The target is a ferritin-like domain-containing protein from the FCB group: MPIYSTKSAMRAADPADVLDVLQFALLLEHLEADFYTRGVAASGLIPTEDRTLFGTIRDHEVAHVTALQGLIAARGATPVAKPTFDYTAKGALAGFNFGATQYETFKALAMAFEDTGVRAYKGQVGRLMTEKNILNAALAIHTVEARHAAEVRRLRGKKGWITGNSRDDLPAFTQAIYDGEDTLTQAGVAIASLPNASTFGGATGGSEAFDEPLTKEQVTAIILPFLP

The starting design is a 78-residue minibinder: RFEKLLISFIPLPDDDDNDIVAVIIVRFIDKKGRFHFVAGVLYKDGTLEKVGSDDDDDDEDDDEDEEEALEAAAAALV

Backbone model:
């Protein structure tokens, strides 16, 4: 064992950390699975032409819940139960109830939840590095979440990825989801200095090329209005 | 070959018991306008392992594009 500072002796993938990541991820997947399940079931909310897409997303989120519950149970722990979510966000979305006239709000929430999930998984991967099977599962889920975000964003007539730190037309309480996405440097590497910078979208490619992580605390603050 | 190639590089903490040095996540739009999201794991010996891409699509042409994008991203960062 190398002799390092106290911080360098702390392992990113200690067993308690892995369980914490799994339970945290499960809470997020509960939110998304519940949200899409209610949206797909709501009469008249989702137009016919979009029902297959959201049905597929719902199925993926339910599968993510099942997978995470299995991983947690295999570690001898009890998976966190699904809370009763408040989709009015403590009144910030007063009147949202999956009603037939609320498809634009439904899509905005879908995009916000998917973008949050993408950044949340990115923020947690370092805590999984000694558990390769769990790391692989988290990365697979992460790529699916990113695809969902891009597909929903396209339905709203936007690019398939975040541009800078913009929340576009999402409600102001969602700004925290997009703070920090205007970073043009990754791990000390300026994106414009890469050999293939033109392939990465030119002058704005850095902010479009990278999703920055959110900490567990940042994600928790973002979803808090939806918790009981 | 790709309309847009987006790279996310996540360096991981130094850990003597672990051969993983980084996660690379690539996002691109293929010739048919479809989004692709691919994760790869970079090891200390330079090995690059594709992870998490096959769940999104069974199309074999997409797999080749995804591997090419991941390799290009790794080469550009190293």
């Amino acid at each position: 064992m190398p002799i390092y500072s106290t911080k360098s002796a702390m392992r990113a993938a200690d067993p308690a950390d892995v369980l914490d990541v799994l339970q945290f991820a499960l809470l997020l997947e509960h939110l998304e699975a519940d949200f899409y399940t209610r949206g797909v079931a709501a009469s008249g909310l989702i137009p016919t032409e979009d029902r297959t897409l959201f049905g597929t997303i719902r199925d993926h989120e339910v599968a993510h819940v099942t997978a995470l519950q299995g991983l947690i149970a295999a570690r001898g722990a009890t998976p966190v139960a699904k809370p009763t979510f408040d989709y009015t966000a403590k009144g910030a979305l007063a009147g949202f109830n999956f009603g037939a006239t609320q498809y634009e709000t439904f899509k905005a929430l879908a995009m916000a939840f998917e973008d949050t999930g993408v950044r949340a998984y990115k923020g947690q991967v370092g805590r999984l590095m000694t558990e390769k099977n769990i790391l692989n599962a988290a990365l697979a889920i992460h790529t699916v979440e990113a695809r969902h975000a891009a597909e929903v964003r396209r339905l709203r007539g936007k690019k398939g990825w975040i541009t800078g730190n913009s929340r576009d037309d999402l409600p102001a309480f969602t700004q925290a989801i997009y703070d920090g996405e205007d970073t043009l440097t990754q791990a000390g590497v300026a994106i414009a200095s890469l050999p293939n910078a033109s392939t990465f979208g030119g002058a704005t490619g850095g902010s479009e090329a990278f999703d920055e992580p959110l900490t567990k605390e940042q994600v928790t603050a973002i979803i808090l209005p939806f918790l009981p | 070959r790709f309309e847009k190639l987006l790279i996310s590089f996540i360096p991981l903490p130094d850990d003597d018991d672990n051969d993983i040095v980084a996660v690379i996540i690539v996002r691109f739009i293929d010739k048919k306008g479809r989004f692709h999201f691919v994760a790869g794991v970079l090891y200390k010996d330079g090995t690059l392992e594709k992870v998490g891409s096959d769940d999104d699509d069974d199309d074999e042409d997409d797999d080749e594009d995804e591997e090419e994008a991941l390799e290009a991203a790794a080469a550009a960062l190293v």

The binder's strands and loops lie across target helices bearing K122, M129, L139 and R147, and reach target W161, F200 and F210. All structures and binding effects here are computed, not measured. Each variant mutates the incumbent, the best binder so far.

Binder L6 touches target W161 and A209, and binder F37 covers target T143, A146, R147 and A150. Does L6->A with F37->L improve or worsen predicted binding? It worsens it. No reliable pose emerges, though both smaller side chains plausibly leave gaps.

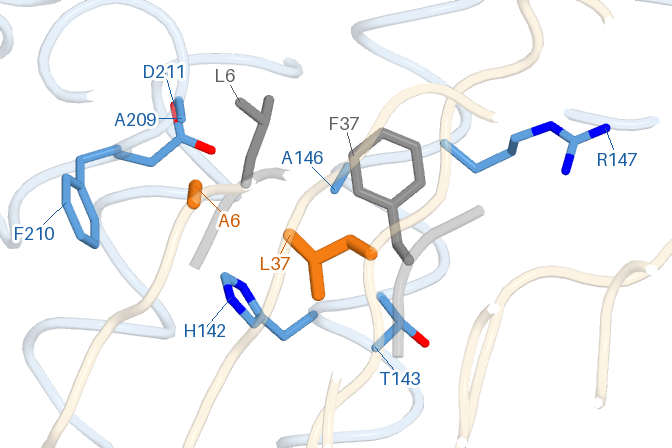
F37->L and L6->A (old side chains gray, new orange) are shown with target T143, R147 and A209 (blue). Throughout, dashed lines are the polar contacts of just the one model drawn; a bond that most other predictions lack is treated as absent in the text.

Binder E49 forms a salt bridge with target K132. What does E49->Q, with L6->E beside target W161, do to predicted affinity? It lowers it. The pose is uncertain, but losing the bridge or putting charge against an aromatic ring could be responsible.

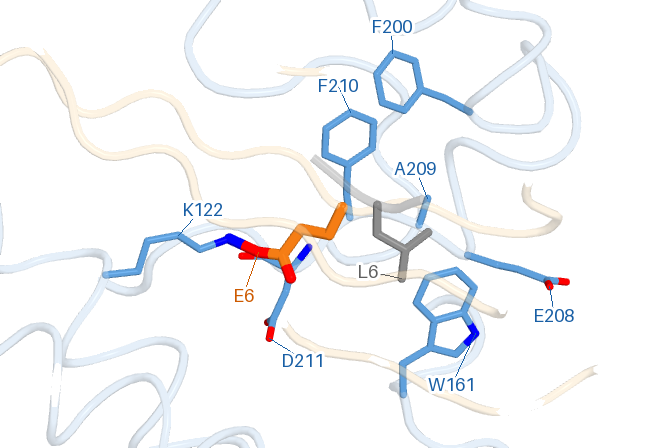
L6->E is shown with target W161, E208 and A209.

Binder I20 touches target K132, and binder F35 meets target A150, R154, G160 and W161. Should I20->V with F35->I leave predicted binding intact, or change it? It stays about the same, and the incumbent remains. Binder V20 loses steady contact, while I35 keeps target A150 and R154, suggesting the ring is dispensable.

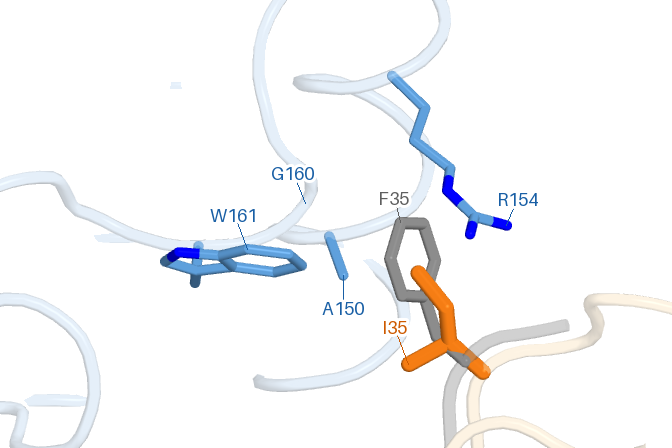
F35->I is shown with target A150, R154, G160 and W161.

Binder F35 and F37 both rest on target A150. Could F35->D with F37->L cost some grip? Yes, the predicted grip loosens. The binder cannot be placed confidently; removing both rings and adding charge may spoil a nonpolar contact.

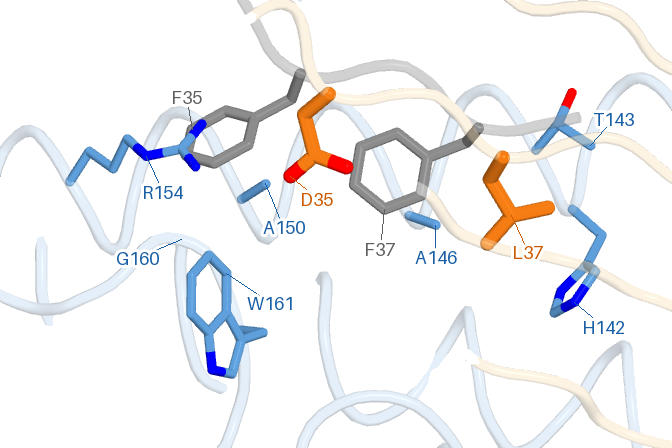
F35->D and F37->L are shown with target A146, A150 and R154.

Binder P13 touches target A12 and M129, and the binder's G33 backbone hydrogen-bonds to target R154. Does P13->F with G33->W hold the target more firmly? No, less firmly in the prediction. With no dependable pose, one guess is that replacing proline and glycine disturbs the backbone's shape.

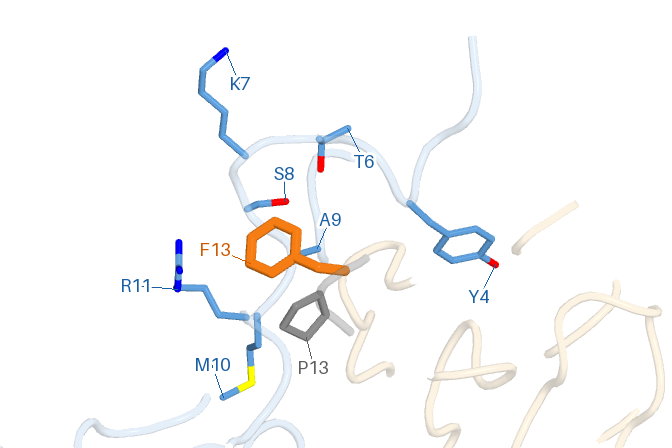
P13->F is shown with target A9, M10 and R11.

Binder L5 lies against target T199 and F200, while binder R27 engages target A209, F210 and D211. Does L5->I with R27->F improve or worsen predicted binding? It worsens it greatly, leaving no trustworthy pose. Phenylalanine cannot reproduce arginine's hydrogen bond or salt bridge, which may contribute.

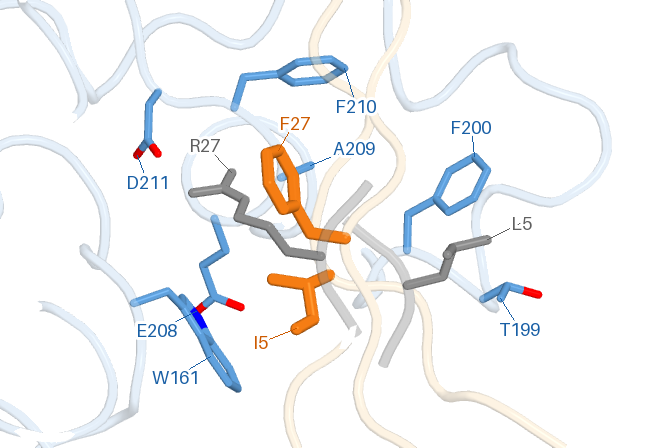
L5->I and R27->F are overlaid on the earlier pose, with target T199, F200 and D211.

Binder D55 has no steady partner, whereas L6 meets target W161 and A209. What does L6->F with D55->R do to predicted affinity? It lowers it. The placement is too uncertain to explain why.

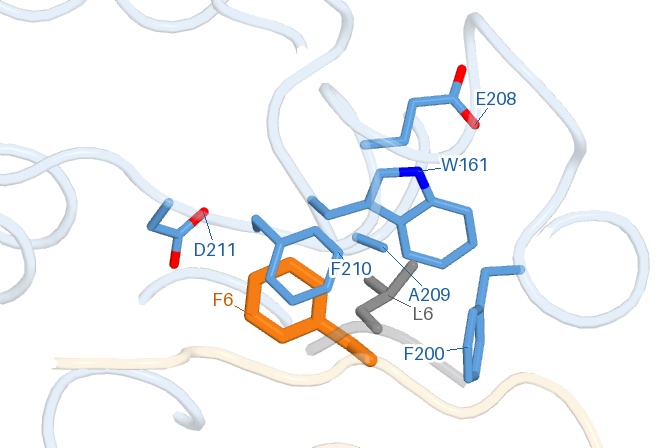
L6->F is shown with target W161, E208 and A209.

Binder F9 grazes target Q186 and F210, and binder F37 lies along the target helix from T143 to A150. Should F9->Y with F37->H change predicted binding? Yes, for the better, and both mutations carry forward. The pose shifts: binder H37 hydrogen-bonds to target H142 and, through its backbone, target R147, while binder Y9 makes only light contact. A polar ring may suit this partly polar helix, though neither mutation is tested alone.

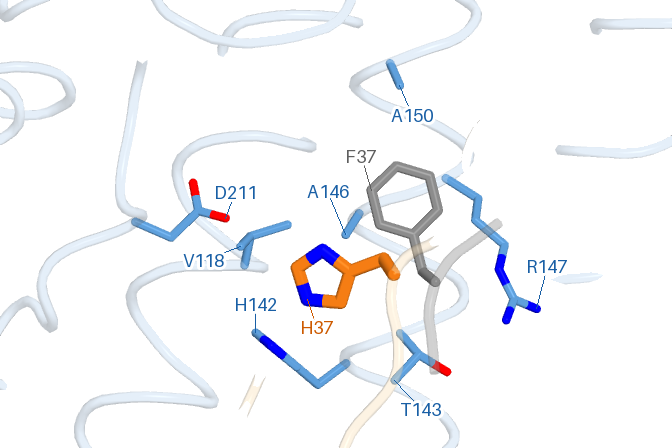
F37->H is shown with target H142, T143 and R147.

Binder L5 now touches target F200, binder L6 touches target F210, and binder A72 has no steady partner. Could L5->I, L6->F and A72->I cost some grip? No, the predicted grip tightens, and all three are kept. In another shifted pose, I5 meets target T199 and F200, F6 meets target W161 and E208, and I72 still lacks a partner. The first strand gains backbone hydrogen bonds to target Q186, so it may sit better. L5->I and L6->F both appeared in losing variants, a reminder that context matters.

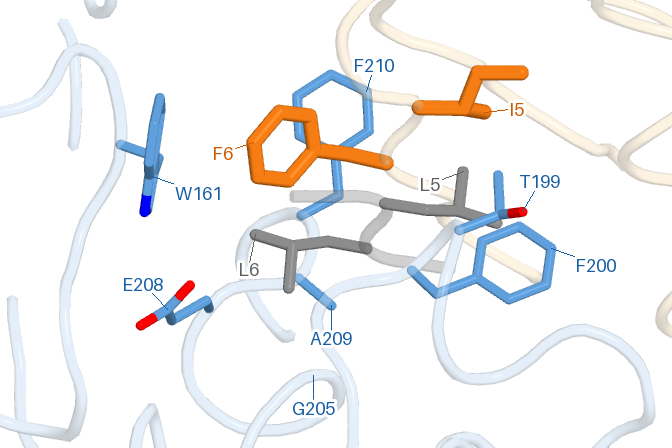
L6->F and L5->I are shown with target W161, T199, F200 and E208.

Binder F35 contacts target A150, R154 and G160, while binder V78 has no lasting contact. Does F35->I with V78->R hold the target more firmly? Yes, in the prediction, and this becomes the incumbent. I35 keeps target A150 and R154, and R78 finds no steady partner. The gain may come from new packing elsewhere: binder Y9, A39 and I72 on target V189, L139 and F200, respectively.

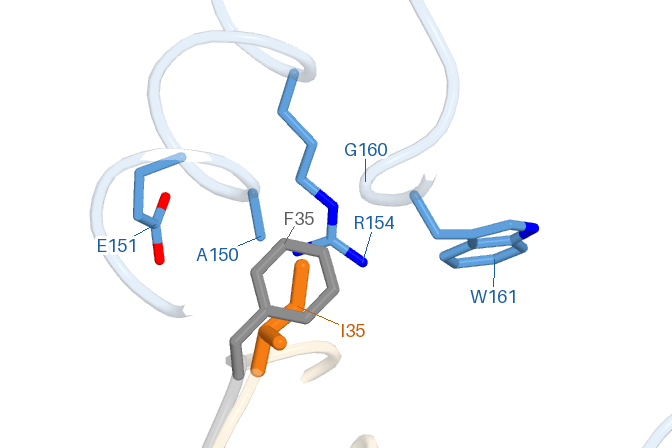
F35->I is shown with target A150, R154 and G160.

Binder A39 and V51 share target L139, and V51 also touches target N136. Does A39->D with V51->I improve or worsen predicted binding? It worsens it greatly. I51 keeps the same partners and D39 hydrogen-bonds to target H142, but the first strand loses backbone bonds to target T199 and Q186. Pressing a carboxylate against leucine probably costs more than the new bond repays.

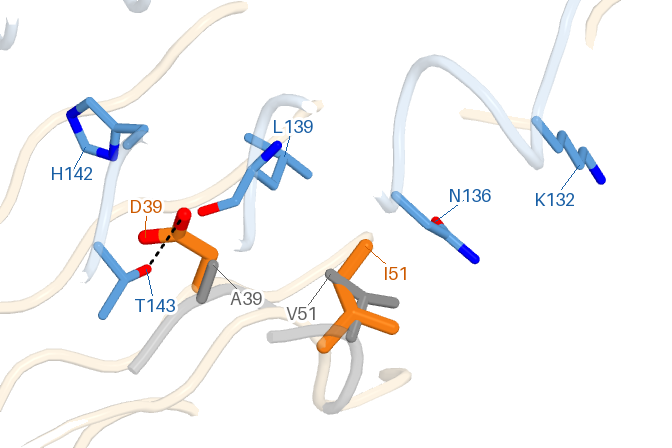
V51->I and A39->D are shown with target N136, L139 and H142.

Binder K4 pairs with target E208, while binder I35 and A39 cover target A150, R154 and L139. What do K4->I, I35->S and A39->E do to predicted affinity? They lower it sharply. No convincing pose remains, but a lost salt bridge, reduced packing and another acid at 39 are all suspects.

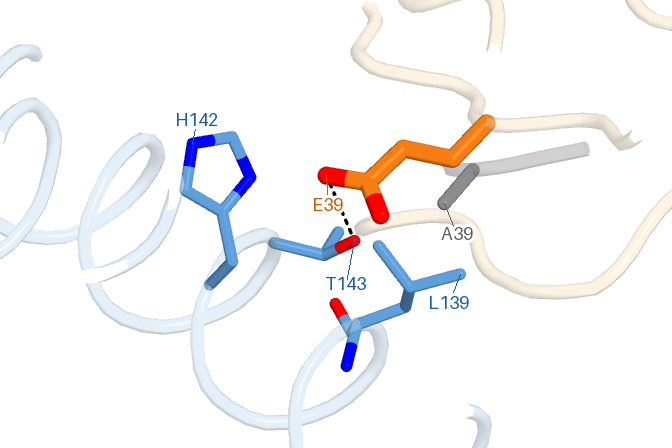
A39->E is shown with target L139, H142 and T143.

Binder K4 and F6 share target E208, F6 also meets target W161, and binder I35 touches target A150 and R154. Should K4->Q, F6->Y and I35->M leave predicted binding intact? No, it changes for the worse. Y6 retains target W161 and M35 keeps both partners, but Q4 makes only glancing contacts, so the missing salt bridge may matter.

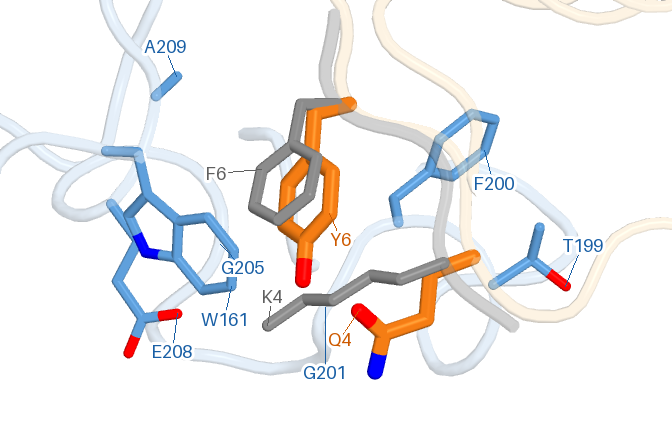
F6->Y and K4->Q are shown with target W161, T199 and E208.

Binder S8 hydrogen-bonds to target K122, binder K4 pairs with target E208, and binder V41 skims target K132, L135 and L139. Could K4->A, S8->P and V41->L cost some grip? Yes, the predicted grip loosens drastically, with no reliable pose. Proline lacks serine's hydroxyl and may distort the strand, compounding the loss of lysine's charge.

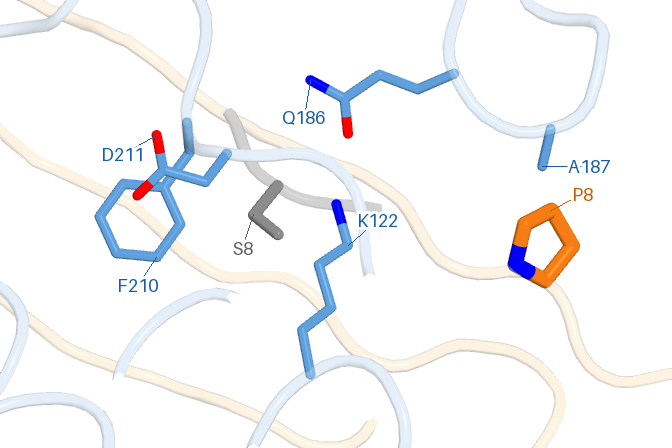
S8->P is overlaid on the earlier pose, with target K122 and F210.

Binder F6 and I29 both touch target W161, and binder N18 hydrogen-bonds to the target's M129 backbone. Do F6->L, N18->R and I29->N hold the target more firmly? No, less firmly in the prediction. R18 rests on target M129 and T130 without that bond, and neither L6 nor N29 packs against the tryptophan. Either loss could explain the decline.

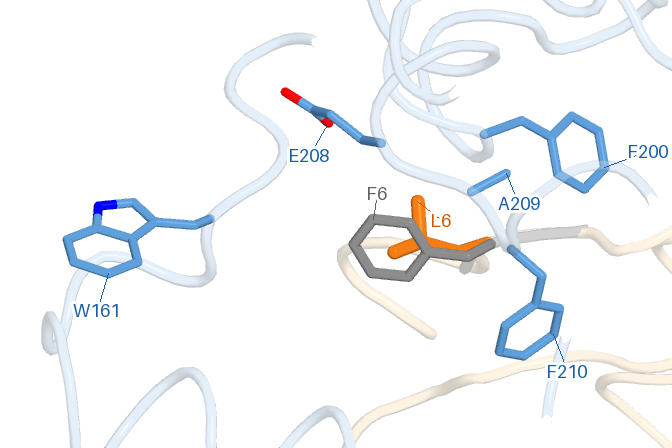
F6->L is shown with target W161 and E208.

Binder P13 now only brushes target M129, and binder I20 leans on target K132. Does P13->I with I20->V improve or worsen predicted binding? It worsens it greatly. I13 reaches target A9, M10 and R11, but V20 makes little contact and binder E49 loses its salt bridge. Since an earlier variant tolerated I20->V, the lost proline may be what unsettles this loop.

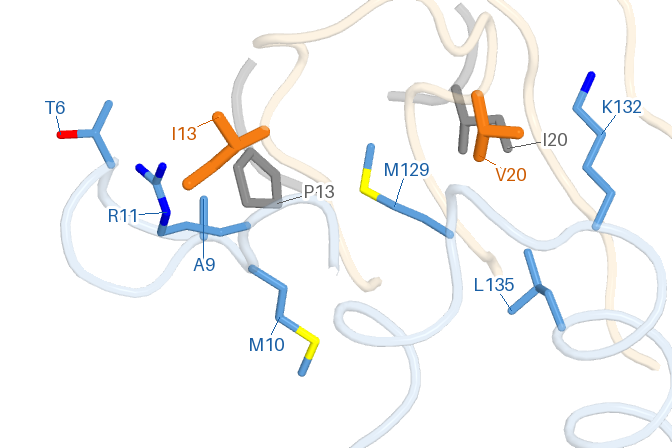
P13->I and I20->V are shown with target M10, M129 and K132.

Binder I35 sits on target A150 and R154, binder G52 grazes target A140 and T143, and binder D56 brushes target H60. What do I35->V, G52->F and D56->S do to predicted affinity? They lower it sharply. F52 meets target L139, A140 and T143, but the pose shifts, V35 loses its packing and S56 has no steady partner. The added ring may wedge the sheet out of place.

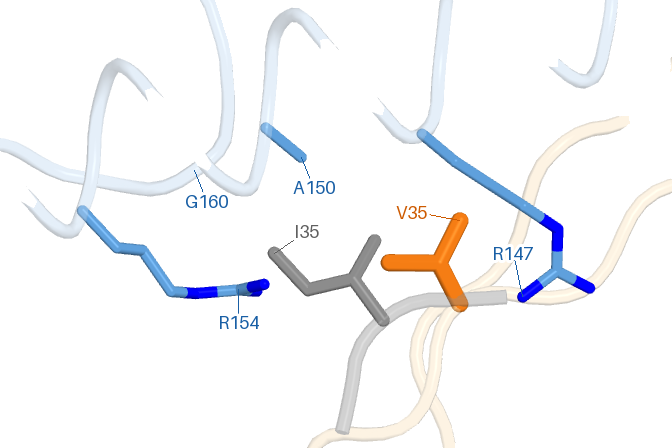
I35->V is shown with target R147, A150 and R154.

Binder F6 touches target W161 and E208, binder Y9 engages target Q186, A187 and V189, and binder N18 hydrogen-bonds to target M129. Should F6->L, Y9->F and N18->D leave predicted binding intact? No, it becomes far worse. L6 and F9 keep those partners, while D18 loses the hydrogen bond, perhaps because aspartate lacks asparagine's amide donor. The contacts hardly explain so large a drop.

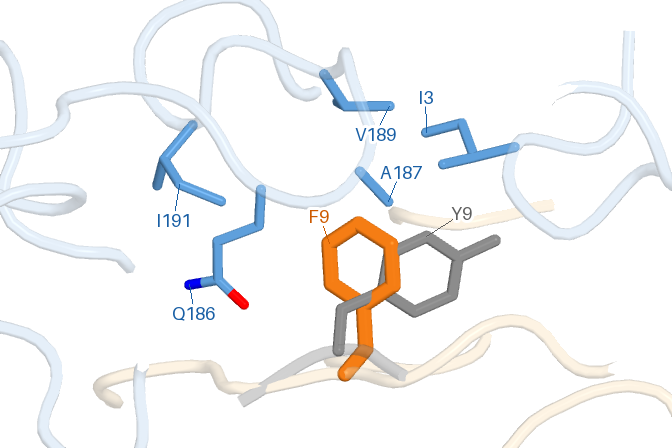
Y9->F is shown with target Q186, A187 and V189.

The best design carries L5->I, L6->F, F9->Y, F35->I, F37->H, A72->I and V78->R, and is predicted to bind far better than the start, with a confidently modelled interface: RFEKIFISYIPLPDDDDNDIVAVIIVRFIDKKGRIHHVAGVLYKDGTLEKVGSDDDDDDEDDDEDEEEALEIAAAALR

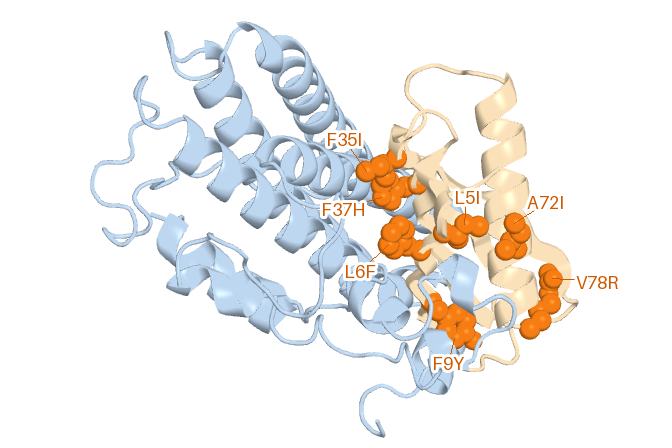
The final complex shows the target in pale blue, the binder in pale orange and the changed side chains as orange spheres.

The predictions favor a first strand that makes backbone hydrogen bonds to target T199 and Q186. Along it, they favor lysine at binder position 4 for target E208, hydrophobic residues at 5 and 7 for target F200, phenylalanine at 6 for target W161, serine at 8 for target K122, and tyrosine at 9 beside target A187 and V189.

Elsewhere on the binder, they favor asparagine at 18 for the target's M129 backbone, isoleucine at 29 for target W161 and at 35 for target A150 and R154, histidine at 37 along target T143 to R147, and a small nonpolar residue at 39 against target L139. They disfavor variants with acids at binder 6, 18, 35 or 39, proline at 8, or bulky replacements for binder P13, G33 or G52. Because every variant combines mutations, each single-position preference remains an inference.